The target was a chemoreceptor zinc-binding domain-containing protein: MGLDVSHDAFNGAYSAFNRFRWFVLKSIGGSYPPHGNKELNEGYWYFGDGYSPETHKGLTEFLKHSDCDGEISPEMCKIVADELEEIMPQIEKLAETEESYGHIKGNGGYVEVTKRFIEGCRLAHERNEPLEFL

The starting design was a 121-residue nanobody: EVQLVESGGRLVRTGGSLRLSCAASGDTSNLYLMGWFRQAPGKEREVVAEILVSRDRTWHADFVKGRFTISRDNAKNTVYLQMNSLKPEDTAVYYCAALSEDNLDPEFDHWGQGTQVTVSS

A model of the two together, with the target as the first chain:
Amino acid sequence: MGLDVSHDAFNGAYSAFNRFRWFVLKSIGGSYPPHGNKELNEGYWYFGDGYSPETHKGLTEFLKHSDCDGEISPEMCKIVADELEEIMPQIEKLAETEESYGHIKGNGGYVEVTKRFIEGCRLAHERNEPLEFL
Amino acid sequence: EVQLVESGGRLVRTGGSLRLSCAASGDTSNLYLMGWFRQAPGKEREVVAEILVSRDRTWHADFVKGRFTISRDNAKNTVYLQMNSLKPEDTAVYYCAALSEDNLDPEFDHWGQGTQVTVSS
């Protein structure tokens, strides 16, 4: 119940996934909520310097994806994983000061939750399987 | 602008059932998540269950799984918590909360005043 992303990428409450995506966005200097709103999707994401929907399609897919259904293709999973790994130093830095709660805390904090999501994406890509949001 | 009002909390015996209601009013068009939290005396507030407002998809904490069920009226203004097989450790003030789509922070930003549930041995 809740969000279960295939390949063991994420399992937890919807608010936990929302906080995870917010954290990732904040780590790269973003200022908007990371969850989708159809009326707000245009211009919704203000990425920090050096990041944009055109240069970072994987981060964009991760931040805008439905939190309850759909899938990410195996090819896009590689791009998501590559881009999350690219920003891991920023994630590690923000995690030094950003307190975690609930599900994220219980799973080792923001860095470990990010690594788990990367590993799930890598596995989906390696197996040529979509990453499913259930 | 969103007001949340809980009702239905009362004293029940172990093994009993209760249904809590949370009526939402005001500008509810931008609500993303609603949920139930609880806080027992001397303990930290903890999330019990959540519902995605637009999709009626639900999540329940492990400590209530199989016993509690969150649901929502199709009119989108009322969320319920059906509580079955109640135990003394479920004794707490239960709060309804909501998270707006426009919130710049991942914190639930609207809260009710709470309703007391007491489960006696």

All structures, and all judgments of whether a mutation strengthened, weakened or preserved binding, were computed rather than measured. Numbering is sequential along each chain, not by an antibody scheme.

The nanobody initially sat around target Y14 and S15, which it contacted through L33, E50, L52, R57, W59 and F108. Its Y32, L52, R55 and R57 engaged the target's D67–D69 loop. In CDR3, P106 lay against target R19 and W22, and E107 formed a salt bridge with R19.

## Mutant 1: L52F

According to the model, L52F likely diminished binding greatly. The CDR2 leucine had nestled against target Y14, D67 and C68, whereas the mutant could not be placed reliably, suggesting too little room for a ring.

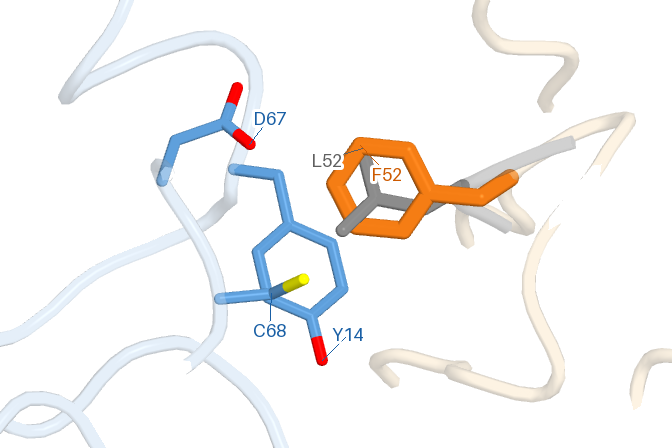
L52F beside target Y14, D67 and C68, with the old side chain gray, the new one orange and target residues blue. In every panel, a dashed line is a polar contact in that particular model; the discussion ignores those that don't recur across predictions.

## Mutant 2: T58W/N103L/P106W

With T58W/N103L/P106W, the binder was predicted to bind far less tightly, with no dependable pose. Binder T58 had made a backbone hydrogen bond with target G2, P106 had rested on R19 and W22, and N103 had lacked a steady partner. Either tryptophan may have crowded the interface.

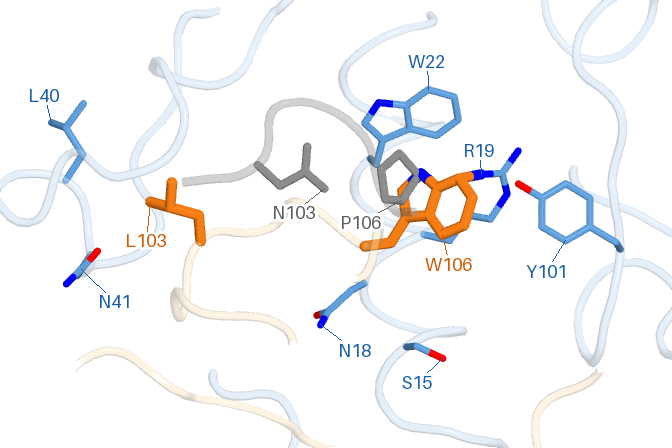
P106W and N103L with target N18, R19, W22, L40 and N41.

## Mutant 3: E50S

What E50S produced was much weaker predicted binding and an uncertain placement. The CDR2 glutamate had hydrogen-bonded to the backbone of target Y14 and S15 and to the S15 side chain. Serine was probably too short to reach them.

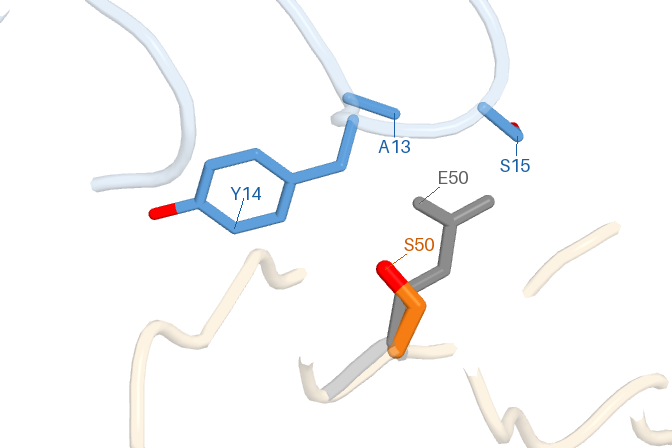
E50S, overlaid on the earlier pose, with target A13, Y14 and S15.

## Mutant 4: L52Y

In summary, L52Y was a large predicted setback. No credible arrangement replaced the leucine's packing against target Y14, D67 and C68. As with phenylalanine, aromatic bulk seemed the likely obstacle.

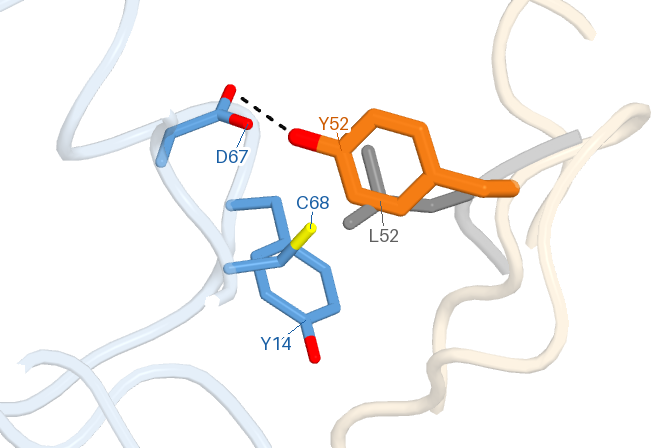
L52Y with target Y14, D67 and C68.

## Mutant 5: E50Y/L52R/E107W

The model indicated that E50Y/L52R/E107W likely reduced binding severely, leaving the pose unresolved. The binder gave up the carboxylate bonded to target Y14 and S15, the leucine beside C68 and the charge paired with R19. These costs could not be separated.

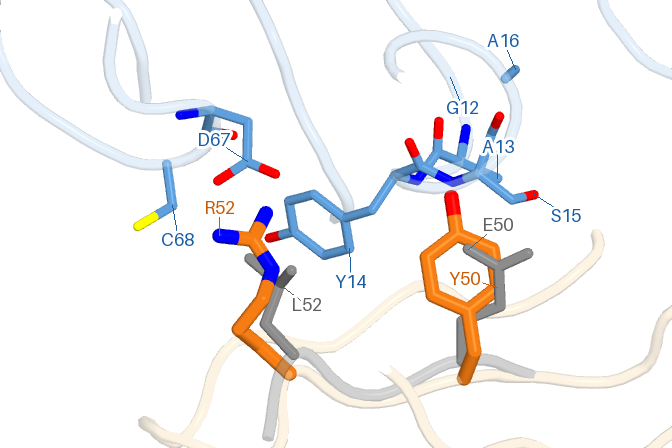
E50Y and L52R, overlaid on the earlier pose, with target Y14, S15, D67 and C68.

## Mutant 6: E101Y

With E101Y, the modelled binder appeared to bind more tightly, and this mutant replaced the start as the working design. The CDR3 glutamate had grazed target Y44, and the tyrosine only brushed P33, so the contacts did not explain the gain.

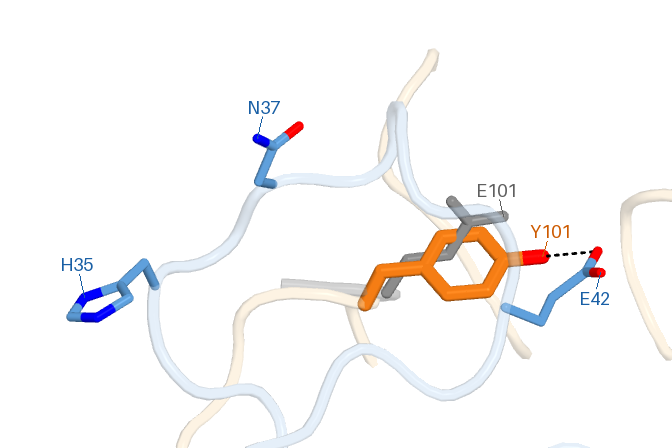
E101Y with target H35, N37 and E42.

## Mutant 7: Y32K

Y32K produced far weaker computed binding. The CDR1 tyrosine had packed against target N18 and hydrogen-bonded to D67. Lysine formed a salt bridge with D67 but brought its positive charge near target R21. The pose shifted, and binder L52, R55 and R57 lost packing against D67, C68 and Y14, respectively. Repulsion and loss of the ring plausibly outweighed the new ion pair.

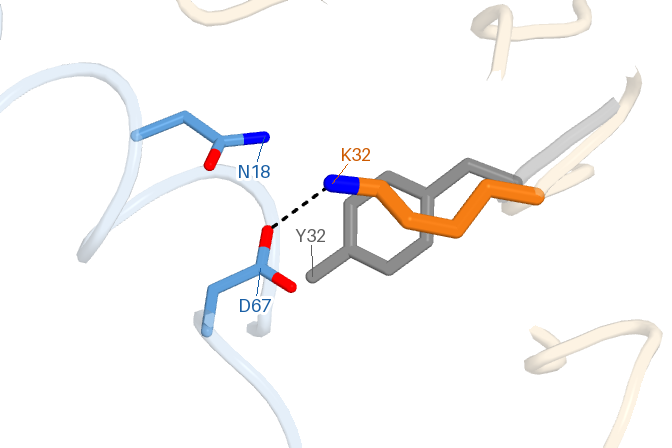
Y32K with target N18 and D67, the old binder overlaid on the new pose.

## Mutant 8: D102G

D102G amounted to a predicted setback. The CDR3 aspartate had no stable target partner, and glycine only skimmed target Y32, P33 and G43. Elsewhere, binder Y32 lost its hydrogen bond to target D67, and L52 and R57 no longer packed against C68. A more flexible loop may have unsettled the wider interface.

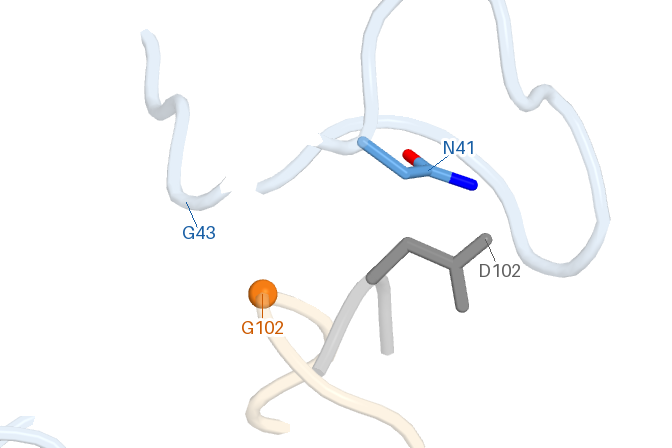
D102G with target N41 and G43, the old binder overlaid on the new pose.

## Mutant 9: N103S

By the model's account, N103S likely enhanced binding, and it joined E101Y in the working design. Both asparagine and serine at this CDR3 position made only glancing contact with target Y32 and P33, leaving the cause unclear.

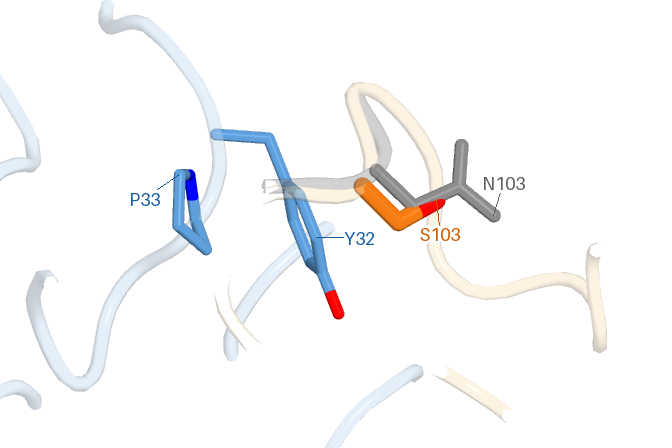
N103S with target Y32 and P33.

## Mutant 10: Y32K

With Y32K on the updated working design, predicted binding was far less tight. Tyrosine's packing against target N18 and H35 gave way to a lysine that again paired with D67 close to the like-charged R21. Binder Y101 also lost its packing against H35.

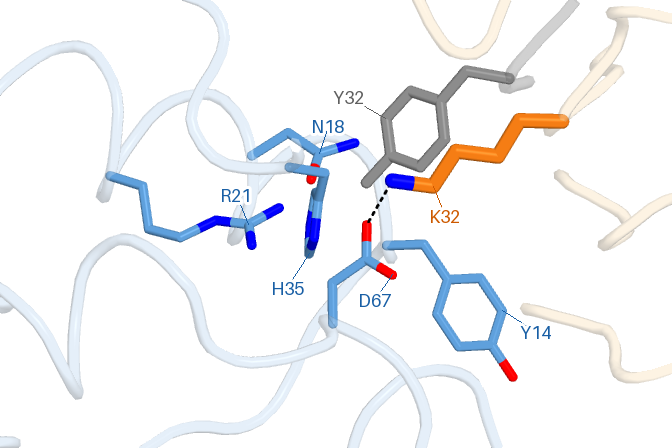
Y32K with target N18, R21, H35 and D67.

## Mutant 11: Y32P

What Y32P yielded was much weaker modelled binding, without a trustworthy pose. Proline could not donate tyrosine's hydrogen bond to target D67, offered less surface to N18 and H35, and may have distorted CDR1.

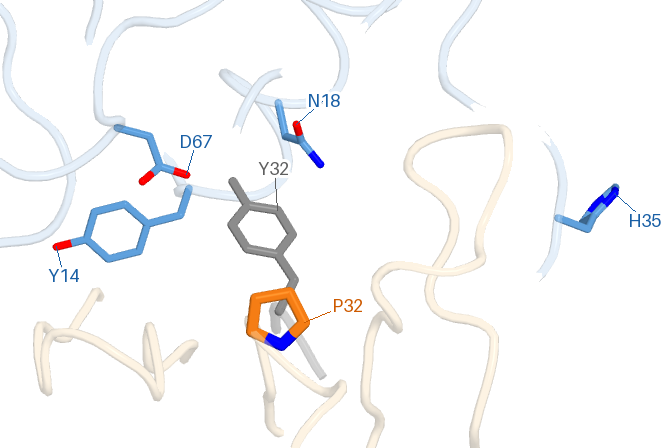
Y32P with target Y14, N18, H35 and D67.

## Mutant 12: Y32G

The prediction for Y32G was a large setback. Glycine made no lasting contact with the target. Binder R55 gained packing against target D69, but L52 and R55 lost theirs against C68, as did R57 against Y14. Since glycine introduced no charge, the tyrosine itself seemed important, perhaps for keeping CDR2 seated.

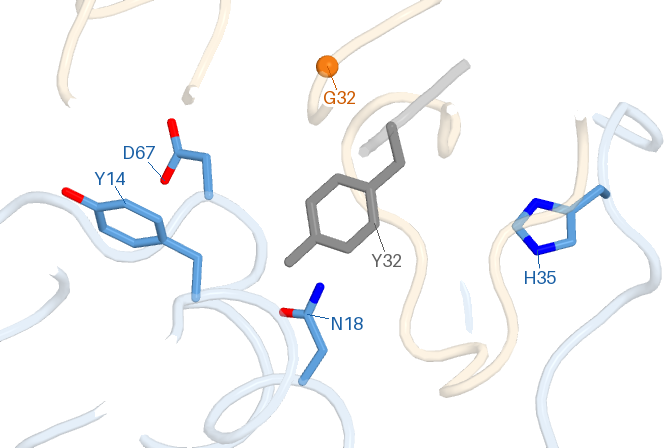
Y32G with target Y14, N18, H35 and D67.

## Mutant 13: S29G/L99M/E107D

According to the model, S29G/L99M/E107D likely strengthened binding, and all three mutations entered the working design. In CDR1, G29 gave up a backbone hydrogen bond to target K38. In CDR3, M99 lightly touched target S15 and H35 in addition to N18, while the shorter D107 kept the salt bridge with R19.

Nearby, binder Y101 gained a hydrogen bond to target N37, and binder P106 gained packing against N18 and a backbone hydrogen bond to R19. CDR3 may therefore have settled more snugly, although no single mutation could be credited.

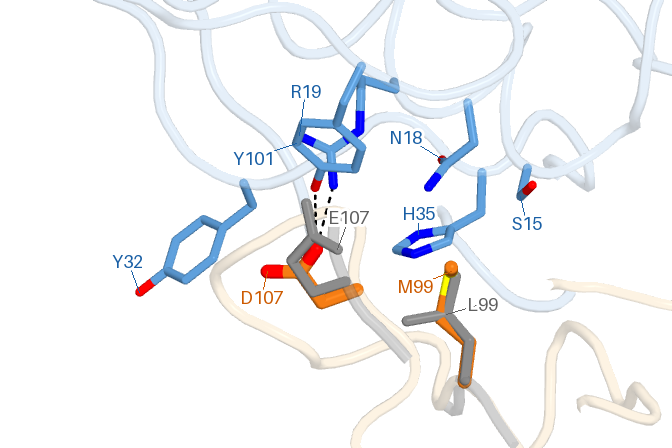
E107D and L99M with target S15, N18, R19 and H35.

## Mutant 14: R57S

With R57S, the binder was expected to hold the target less tightly. Serine preserved this CDR2 position's packing against target Y14 but lost the packing against C68 and the hydrogen bond to its backbone, probably for lack of reach. Binder Y101 also lost its hold on target N37.

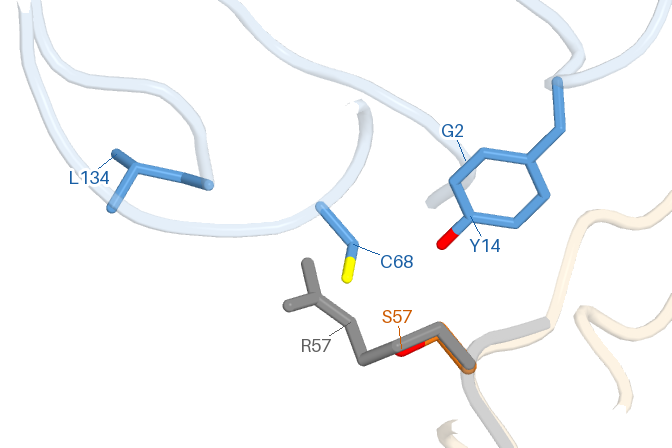
R57S with target G2, Y14, C68 and L134.

## Mutant 15: L33H/E50Y/P106Q

L33H/E50Y/P106Q produced far weaker predicted binding and no reliable placement. Binder L33 and E50 had engaged target Y14 and S15, while P106 had fitted against N18, R19, W22 and P33. Polar replacements may have suited the two packing positions poorly, but losing E50 might have been enough.

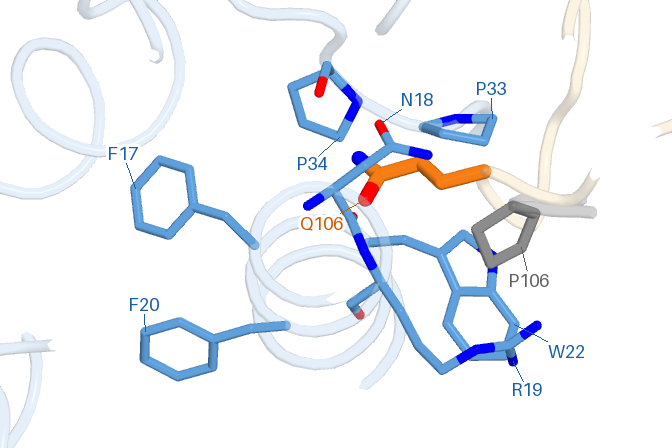
P106Q, overlaid on the earlier pose, with target N18, R19, W22 and P33.

## Mutant 16: Y32K/Y101W/D107G

Taken together, Y32K/Y101W/D107G was a major computed setback. Binder K32 hydrogen-bonded to target N18 but lay near R21. Binder Y101 had spread across target H35, N37, L40 and N41, whereas the bulkier tryptophan merely grazed G36 and G43. G107 lost the salt bridge with target R19, and neighbouring P106 lost packing against N18 and P33. New contacts, including binder K65 with target M1 and binder D102 with H35, apparently did not compensate.

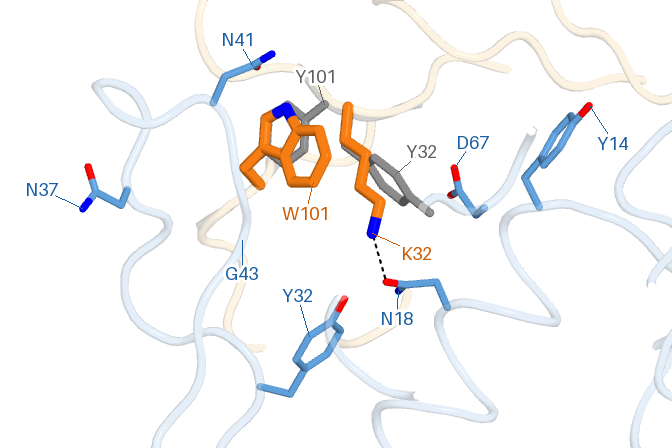
Y101W and Y32K with target N18, N37, N41, G43 and D67.

## Mutant 17: Y32S/E50R/Y101L

The model suggested that Y32S/E50R/Y101L likely diminished binding sharply, and no convincing pose emerged. The binder lost both tyrosines that had packed against target H35. Arginine at position 50 also replaced a hydrogen-bond acceptor with a donor, presumably a poor match for the backbone of target Y14 and S15.

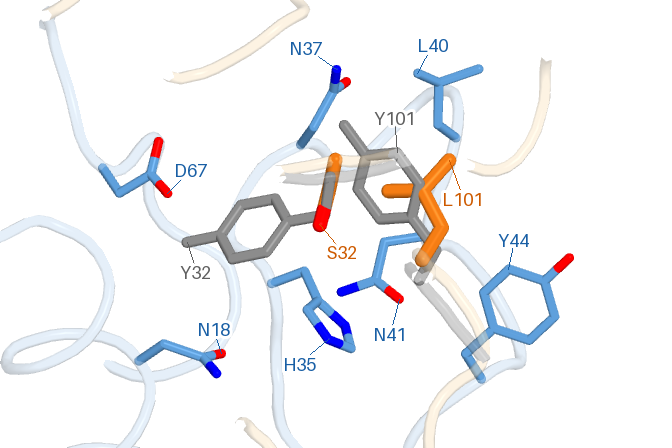
Y101L and Y32S, overlaid on the earlier pose, with target N18, H35, N37, L40, N41 and D67.

## Final design and target preferences

The best design carried S29G/L99M/E101Y/N103S/E107D and was predicted to bind far better than the start, through a confidently modelled interface: EVQLVESGGRLVRTGGSLRLSCAASGDTGNLYLMGWFRQAPGKEREVVAEILVSRDRTWHADFVKGRFTISRDNAKNTVYLQMNSLKPEDTAVYYCAAMSYDSLDPDFDHWGQGTQVTVSS

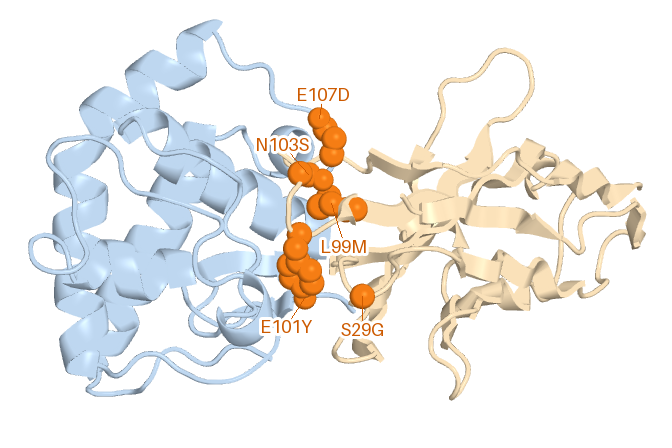
The final complex, with the target pale blue, the binder pale orange and side chains differing from the start as orange spheres.

Around target Y14, S15 and the D67–D69 loop, the predictions favored a binder with glutamate at 50 to accept hydrogen bonds, a compact leucine at 52, a long arginine at 57 to reach C68, and tyrosine at 32 to combine packing with a hydrogen bond to D67. Binder L33, R55, T58, W59 and F108 also contacted the target, but none was mutated alone.

In CDR3, they favored tyrosine at 101, which ultimately lay across target H35, N37, L40 and N41, and serine at 103 for reasons the contacts did not reveal. Proline at 106 against target W22 and an acidic residue at 107 facing R19 also appeared suitable, on the evidence of combined mutations only. The predictions argued against aromatic rings at 52, shortening 50 or 57 to serine, glycine at 102, and replacing binder Y32, including with a positive charge near target R21.